Fitting a nanobody to an anti-sigma factor antagonist

How do you cover a greasy patch that has charged and polar groups right beside it? That is the problem posed by a mostly helical site on the anti-sigma factor antagonist of Aquamicrobium aerolatum. Its hydrocarbon side chains favor burial, while the neighboring arginine, lysine and serines need water or polar partners. Every structure and effect described here is predicted, and none comes from measurement.

The target sequence: MSITFDKTDKALIVGLQGRLDSTNSAAVEKEIFEQLGSDHVVMDVSRLDYISSAGLRVVLVVAKKLQRDGGKFILSGMQPHIRDVFDISGFLSILTTADNRDAALGQL

The starting nanobody, numbered sequentially along its chain: QVQLVESGGGLVQPGGSLRLSCAASGFTGFAGAMGWFRQDPGKEREFVAALLLSDGSTAYADSVKGRFTISRDNAKNTLYLQMNNPKPEDTAVYYCARGFFGFDSFRNGEELYWGQGTQVTVSS

In silico complex, binder last:
Amino acid sequence: MSITFDKTDKALIVGLQGRLDSTNSAAVEKEIFEQLGSDHVVMDVSRLDYISSAGLRVVLVVAKKLQRDGGKFILSGMQPHIRDVFDISGFLSILTTADNRDAALGQL
Amino acid sequence: QVQLVESGGGLVQPGGSLRLSCAASGFTGFAGAMGWFRQDPGKEREFVAALLLSDGSTAYADSVKGRFTISRDNAKNTLYLQMNNPKPEDTAVYYCARGFFGFDSFRNGEELYWGQGTQVTVSS
């Protein structure tokens, strides 16, 4: 599991790579919250290969934080099997999504 | 846009009955729970009842077991709370909620989407 942060003039881009599960979700959440500010957030999951319910909670917690603060949260780049997890869990009804990072930035 | 809208609150006599409704719209998927919390002024929200969307199993707070029944009409996407034999202690604002995880997360109020609430007053 690795995480990247790219602060642009439009948004903070949070890149997730590998597996997001109960073994790392608390640390990932903490790192993301340390980087949050007043920026919009694009969470790029194009390199995410696995997500558990603990990982879904991290995504939801971050998304709700942005909603509360008046910022935008966009989830981008879901691989088909990751999208299926979000779909069956009902998360696609409550999240803004985009096909890739550029499309997400274009929605801001 | 997702939305939860409660209705059916009002004044009820002790020993009577009242049915609350919660119309849900915009939510998808079959994971997680829907349920009810209640809140008195100056107190924390208190879990009342929940129903898992996957299999319809239910959980209740001890204070309402045997008196309140939670149910759902999937065709109408509507959640109900049947309040039988209410007591003055049941007076509160009742909130409908939707969660995406199991009973423990729901019961603890974690990461829930909330309605605006409906007042229930049980006369003393």

The nanobody's CDR1 loop meets the target around Ser89, Ser93 and Ile94, while its CDR3 loop reaches across the target's Arg57, Leu60, Lys64 and Phe91. Each design is made from, and compared with, the best one so far, which we call the baseline.

Does T28N/G29D/L112F raise predicted binding? It doesn't; it lowers it sharply. In the baseline, the binder's Thr28 rests against target Ser93 and makes a backbone hydrogen bond to it, while binder Leu112 makes one to target Lys64. The variant cannot be placed reliably, so the cause is unclear, though giving up a flexible glycine may strain CDR1.

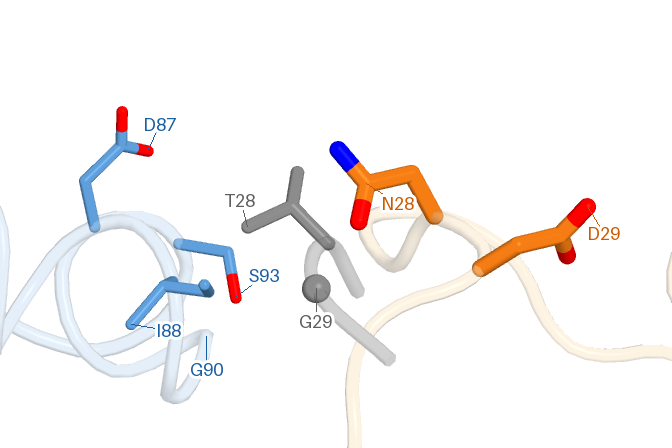
T28N and G29D are overlaid on the baseline pose near target Ile88 and Ser93, with old side chains gray, new ones orange and target residues blue. Dashes in these pictures mark polar contacts in a single prediction; the description keeps to bonds found in a majority of the models.

Is F27Y/F100R/Y113L predicted to make a stronger binder or a weaker one? A much weaker one. All three original rings lean on target Ile94, and the binder's Phe100 also covers target Gly90 and Phe91. No dependable pose emerges, but putting a charge into this oily cluster is a plausible cost.

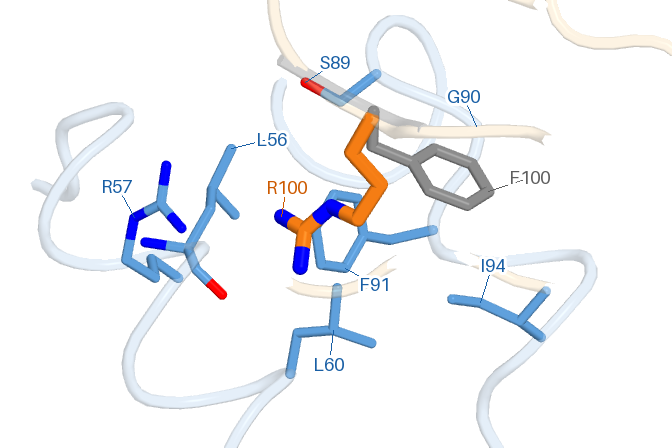
F100R is overlaid on the baseline pose beside target Gly90, Phe91 and Ile94.

Is T28G/G29F/A31L bad news for binding? Yes, predicted binding suffers badly. The binder's small Ala31 sits against target Ser89, and its Gly29 just grazes target Ile88 and nearby residues. Bulkier replacements may not fit, although their contacts remain uncertain.

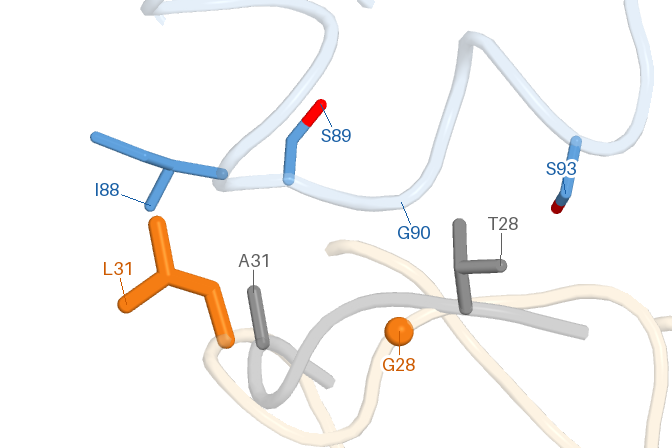
A31L and T28G appear with target Ile88, Ser89 and Ser93.

Does T28I/F101R/E110D/Y113R bind more tightly than the baseline? No, far less tightly in the prediction. The binder's Phe101 normally nestles among target Ser53, Leu56, Arg57 and Phe91, and its Glu110 forms a salt bridge with that arginine. The new arrangement is unresolved, but added arginines seem poorly matched to a greasy surface already bordered by positive charge.

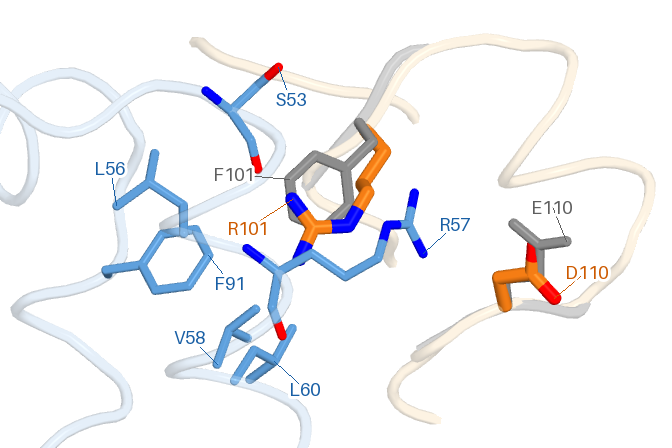
F101R and E110D are superimposed on the baseline pose near target Leu56, Arg57 and Phe91.

True or false: G29H/A31N/F101Y/E111I binds about as well as the baseline? False; it is predicted to bind far worse. The binder's Glu111 lies on target Leu60 and Val61, so isoleucine looks chemically reasonable. Crowding in CDR1 or the new hydroxyl at binder position 101 might outweigh that, but without a trustworthy pose we cannot tell.

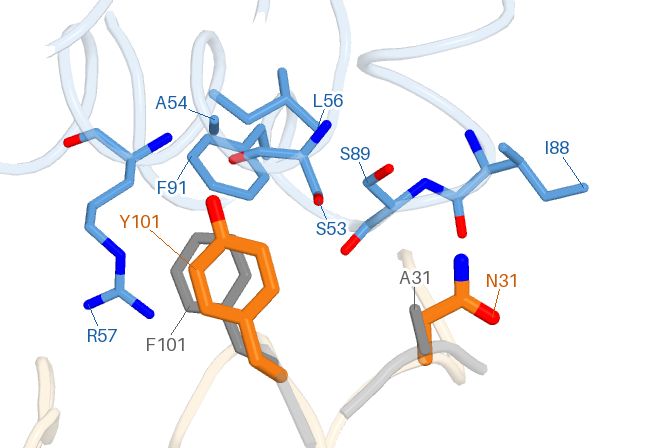
F101Y and A31N are overlaid on the baseline pose near target Arg57, Ser89 and Phe91.

How does F30V/A31H/L112Y/Y113V rate as a change to binding? Most likely very harmful, by the prediction. The binder's Tyr113 spans target Leu60 and Ile94, a reach that valine probably lacks, and histidine needs more room than alanine beside target Ser89. The model settles on no clear replacement contacts.

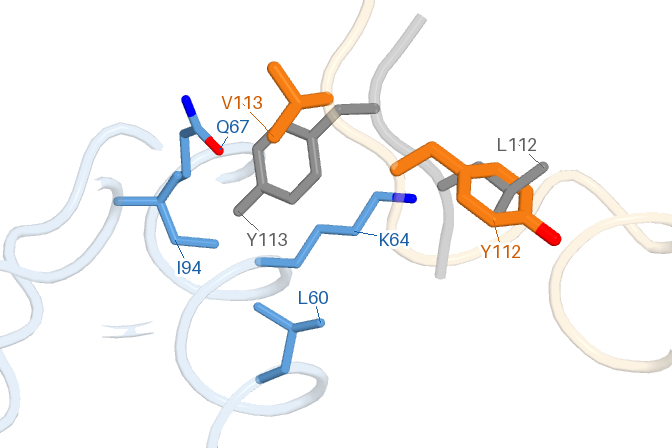
Y113V and L112Y appear with target Leu60, Lys64 and Ile94.

Does G29S/F30S/G102D/R107E improve binding? It doesn't; computed binding falls steeply, and the pose becomes uncertain. The binder's Gly29 and Phe30 only brush the target, while its Gly102 and Arg107 make no lasting contact. Direct contacts therefore do not explain the loss, which might involve loop shape.

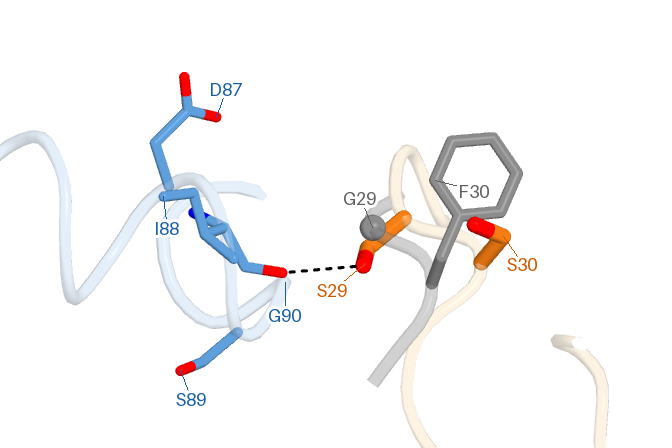
G29S and F30S appear near target Asp87, Ile88 and Gly90.

Which better describes F27L/G29P/F100L, stronger or weaker than the baseline? Far weaker, as modelled. The leucines stay greasy but give up the broad rings that meet target Ile94, and proline restricts the CDR1 backbone. Either could matter, and there is no convincing complex to inspect.

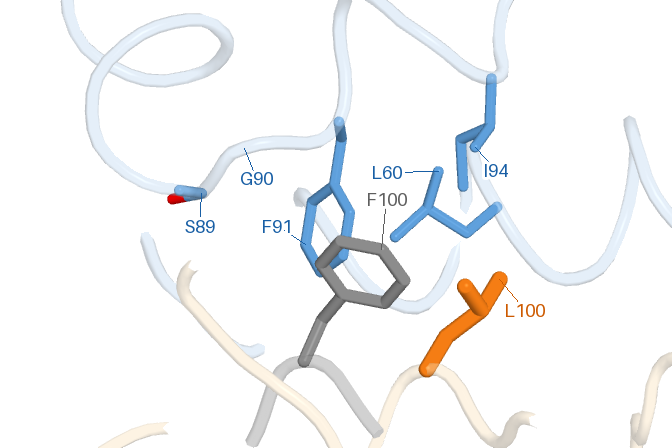
F100L is shown with target Gly90, Phe91 and Ile94.

Does F27N/L112P/Y113H spell trouble? Yes, expected binding drops heavily. Two partners of target Ile94 become smaller and more polar, and proline may distort the stretch of binder that makes the backbone hydrogen bond to target Lys64. Both ideas come from the baseline, since the variant has no reliable placement.

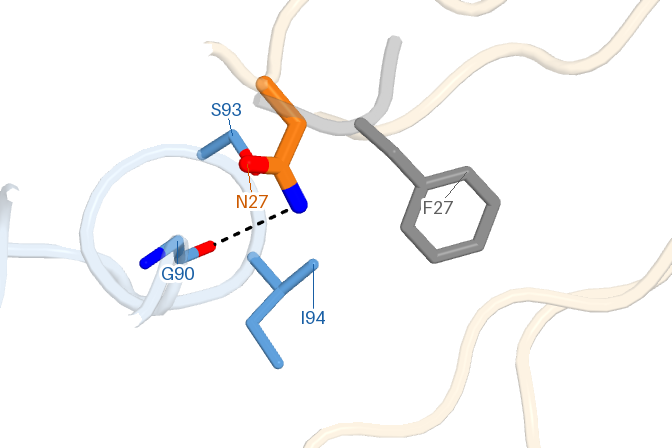
F27N is shown with target Gly90, Ser93 and Ile94.

Does G26Q/F27L/S105G hold the target more tightly? No, it is predicted to hold far less tightly, in no well-defined position. The binder's Ser105 hydrogen bonds to target Arg57, and glycine has no hydroxyl to offer. The binder also loses its Phe27 ring beside target Ile94 again, which suggests, without proving, that the ring matters.

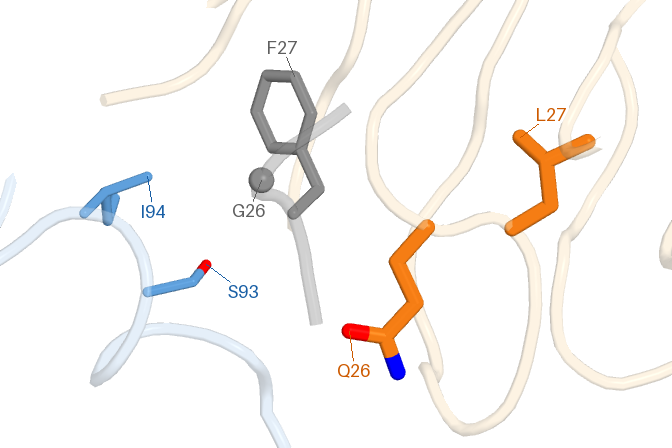
F27L and G26Q are superimposed on the baseline pose beside target Ser93 and Ile94.

Is it true that F100V/S105K/Y113G and the baseline bind about equally? No, the variant's predicted binding is much worse. Its contacts are unknown, but shrinking both rings probably uncovers target Ile94. Lysine also brings a like charge to where serine hydrogen bonds with target Arg57.

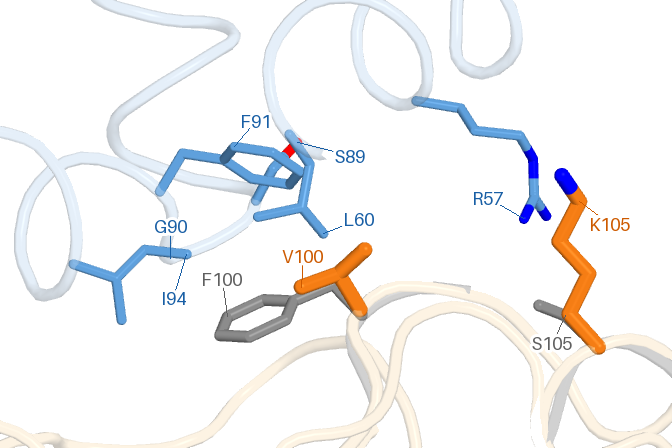
F100V and S105K are overlaid on the baseline pose near target Arg57, Phe91 and Ile94.

How should we rate G26D/F100L/F101L? As strongly harmful to predicted binding. Both of the replaced CDR3 rings touch target Phe91, whereas the binder's Gly26 only skims target Ser93. With no credible new pose, we cannot separate the cost of trimming either ring from that of adding aspartate.

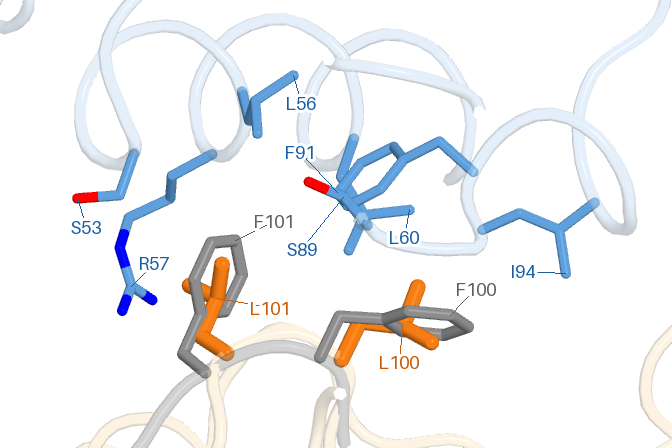
F100L and F101L are laid over the baseline pose near target Arg57, Leu60 and Phe91.

Does T28Y/A31Q/F101N strengthen binding? It doesn't; modelled binding weakens greatly. Larger side chains may crowd target Ser89 and Ser93, and asparagine is a polar substitute for a ring that lies against target Leu56 and Phe91. Where they end up is unclear, and the starting nanobody remains the baseline.

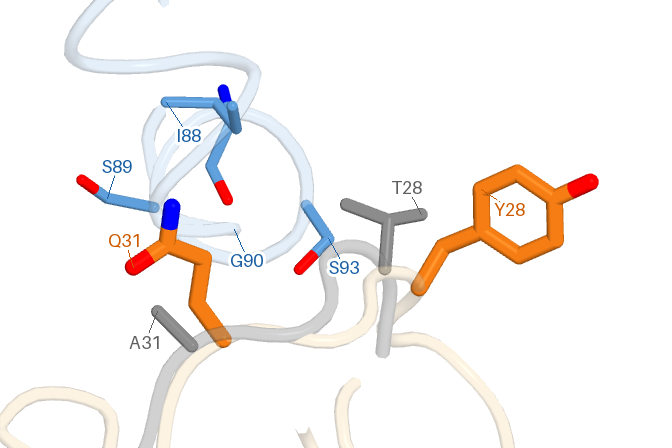
T28Y and A31Q are overlaid on the baseline pose beside target Ser89 and Ser93.

Is F101L/G102D/E111L/L112N a stronger binder or a weaker one? A stronger one, the prediction says, and all four changes enter the baseline. The binder's Leu101 keeps contact with target Arg57 and Phe91, gives up Ser53 and Leu56, and picks up Leu60. Binder Leu111 covers target Leu60 and Val61, as glutamate does in the starting nanobody, and also lies against Lys64. Hydrocarbon plausibly suits that patch, including the lysine's carbon chain, better than an acid does.

Elsewhere on the binder, Asn112 preserves the backbone hydrogen bond to target Lys64, Asp102 finds no consistent partner, and framework Val2 gains contact with target Ser93. The salt bridge from binder Glu110 to target Arg57 disappears, so it seems dispensable here. No single change can take the credit.

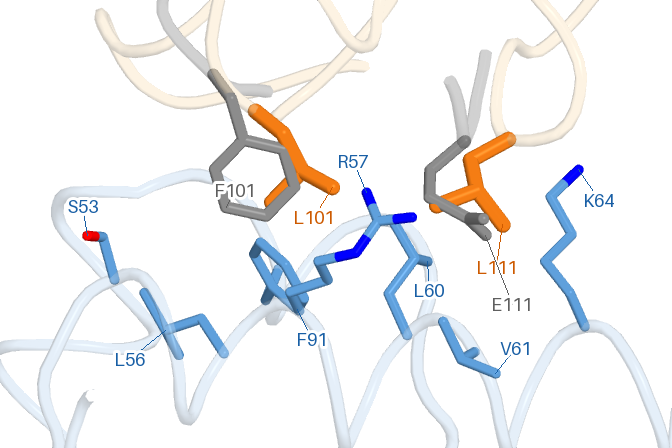
F101L and E111L appear with target Arg57, Leu60, Val61, Lys64 and Phe91.

Is T28S/A31N/F100M bad news for binding? No, good news: predicted binding rises, and these three changes join the baseline. The binder's Ser28 keeps the backbone hydrogen bond to target Ser93 and trades threonine's packing for further hydrogen bonding to it. Binder Met100 covers target Gly90, Phe91 and Ile94 just as phenylalanine does. Meanwhile, binder Asn31 only grazes target Ile88 and Ser89, and binder Val2 loses its packing on target Ser93 and Ile94. Better polar pairing and methionine's flexibility may explain the gain, but their effects are not isolated.

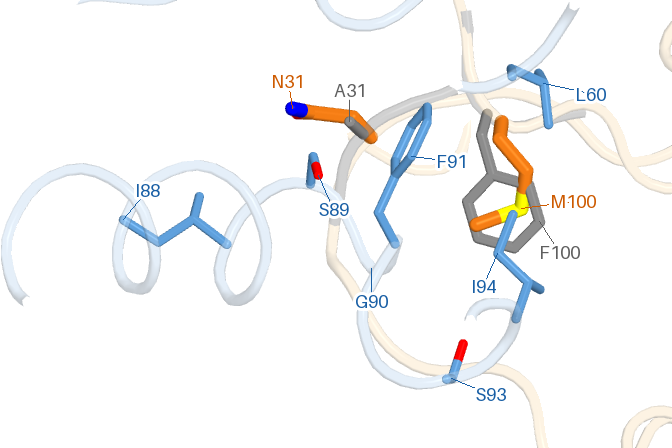
F100M and A31N appear with target Ser89, Gly90, Phe91 and Ile94.

Does S28K/G29N/L101F bind more tightly than this baseline? No, far less tightly, as computed. It removes the serine that pairs with target Ser93 and the leucine that reaches target Leu60, and yields no dependable pose. The starting nanobody accommodates Phe101, so the ring alone need not be the cause.

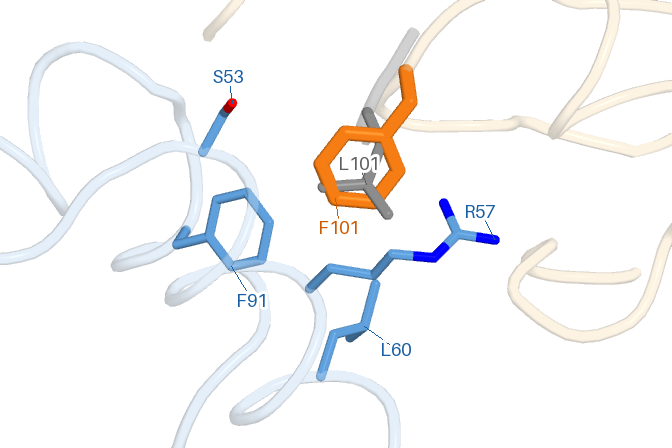
L101F is shown with target Arg57, Leu60 and Phe91.

True or false: G29T/L101R/N112V/Y113F leaves binding about the same? False; predicted binding is far worse. Arginine replaces a leucine lying against target Arg57, Leu60 and Phe91, so repulsion or buried charge is a reasonable suspect. The binder's Tyr113, now against target Lys64 and Ile94, also loses its hydroxyl. The resulting geometry is too uncertain to settle the matter.

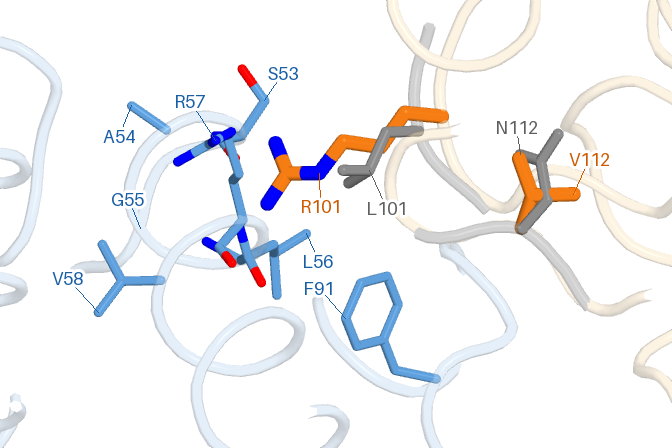
L101R and N112V are overlaid on the baseline pose with target Leu56, Arg57 and Phe91.

How does S28T/L101F/Y113E rate? Most likely very harmful, judging by predicted binding. Two changes restore starting residues, while the third puts an acid in place of the ring against target Lys64 and Ile94. Glutamate could in principle pair with the lysine, but no reliable pose supports that, and it would cover isoleucine poorly.

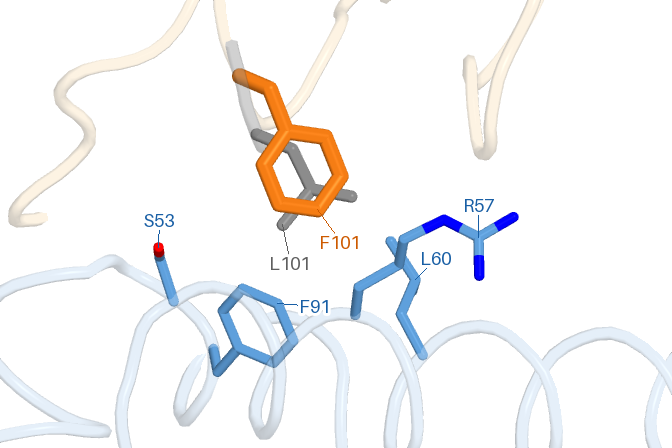
L101F is superimposed on the baseline pose near target Ser53, Arg57, Leu60 and Phe91.

The best design overall carries T28S/A31N/F100M/F101L/G102D/E111L/L112N. It is predicted to bind far better than the starting nanobody, with moderate confidence in the modelled interface.

Its sequence: QVQLVESGGGLVQPGGSLRLSCAASGFSGFNGAMGWFRQDPGKEREFVAALLLSDGSTAYADSVKGRFTISRDNAKNTLYLQMNNPKPEDTAVYYCARGMLDFDSFRNGELNYWGQGTQVTVSS

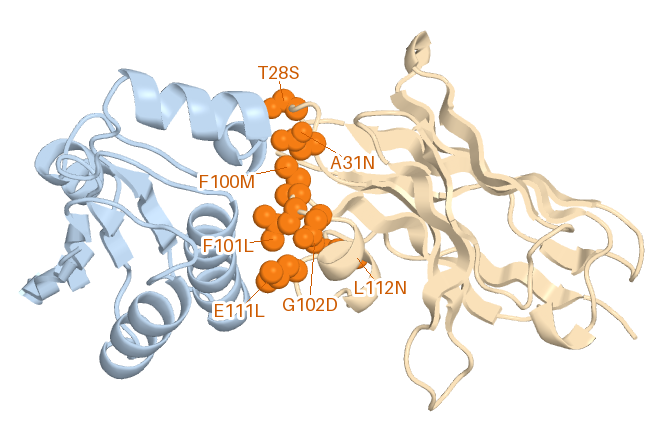
The whole final complex shows the target in pale blue and the binder in pale orange, with side chains that differ from the start as orange spheres.

So what does this target want? The predictions favor nonpolar cover over its greasy patch. On the binder, that means an aromatic Phe27 against target Ile94, a flexible Met100 over target Gly90, Phe91 and Ile94, leucines at 101 and 111 around target Leu60, and the Tyr113 ring against target Lys64 and Ile94. Hydrogen bonds complete the fit, with a small hydroxyl-bearing residue at binder position 28 pairing with target Ser93, and position 112, whether leucine or asparagine, making a backbone bond to target Lys64.

The predictions disfavor designs that put charge at binder positions 100, 101 or 113, strip the rings from 27 or 113, or replace the binder's Gly29. Those changes always come with others, so treat them as warning signs and not as individually established causes. The favored combination keeps that glycine, lays hydrocarbon against hydrocarbon, and preserves the hydrogen bonds to the target's Ser93 and Lys64.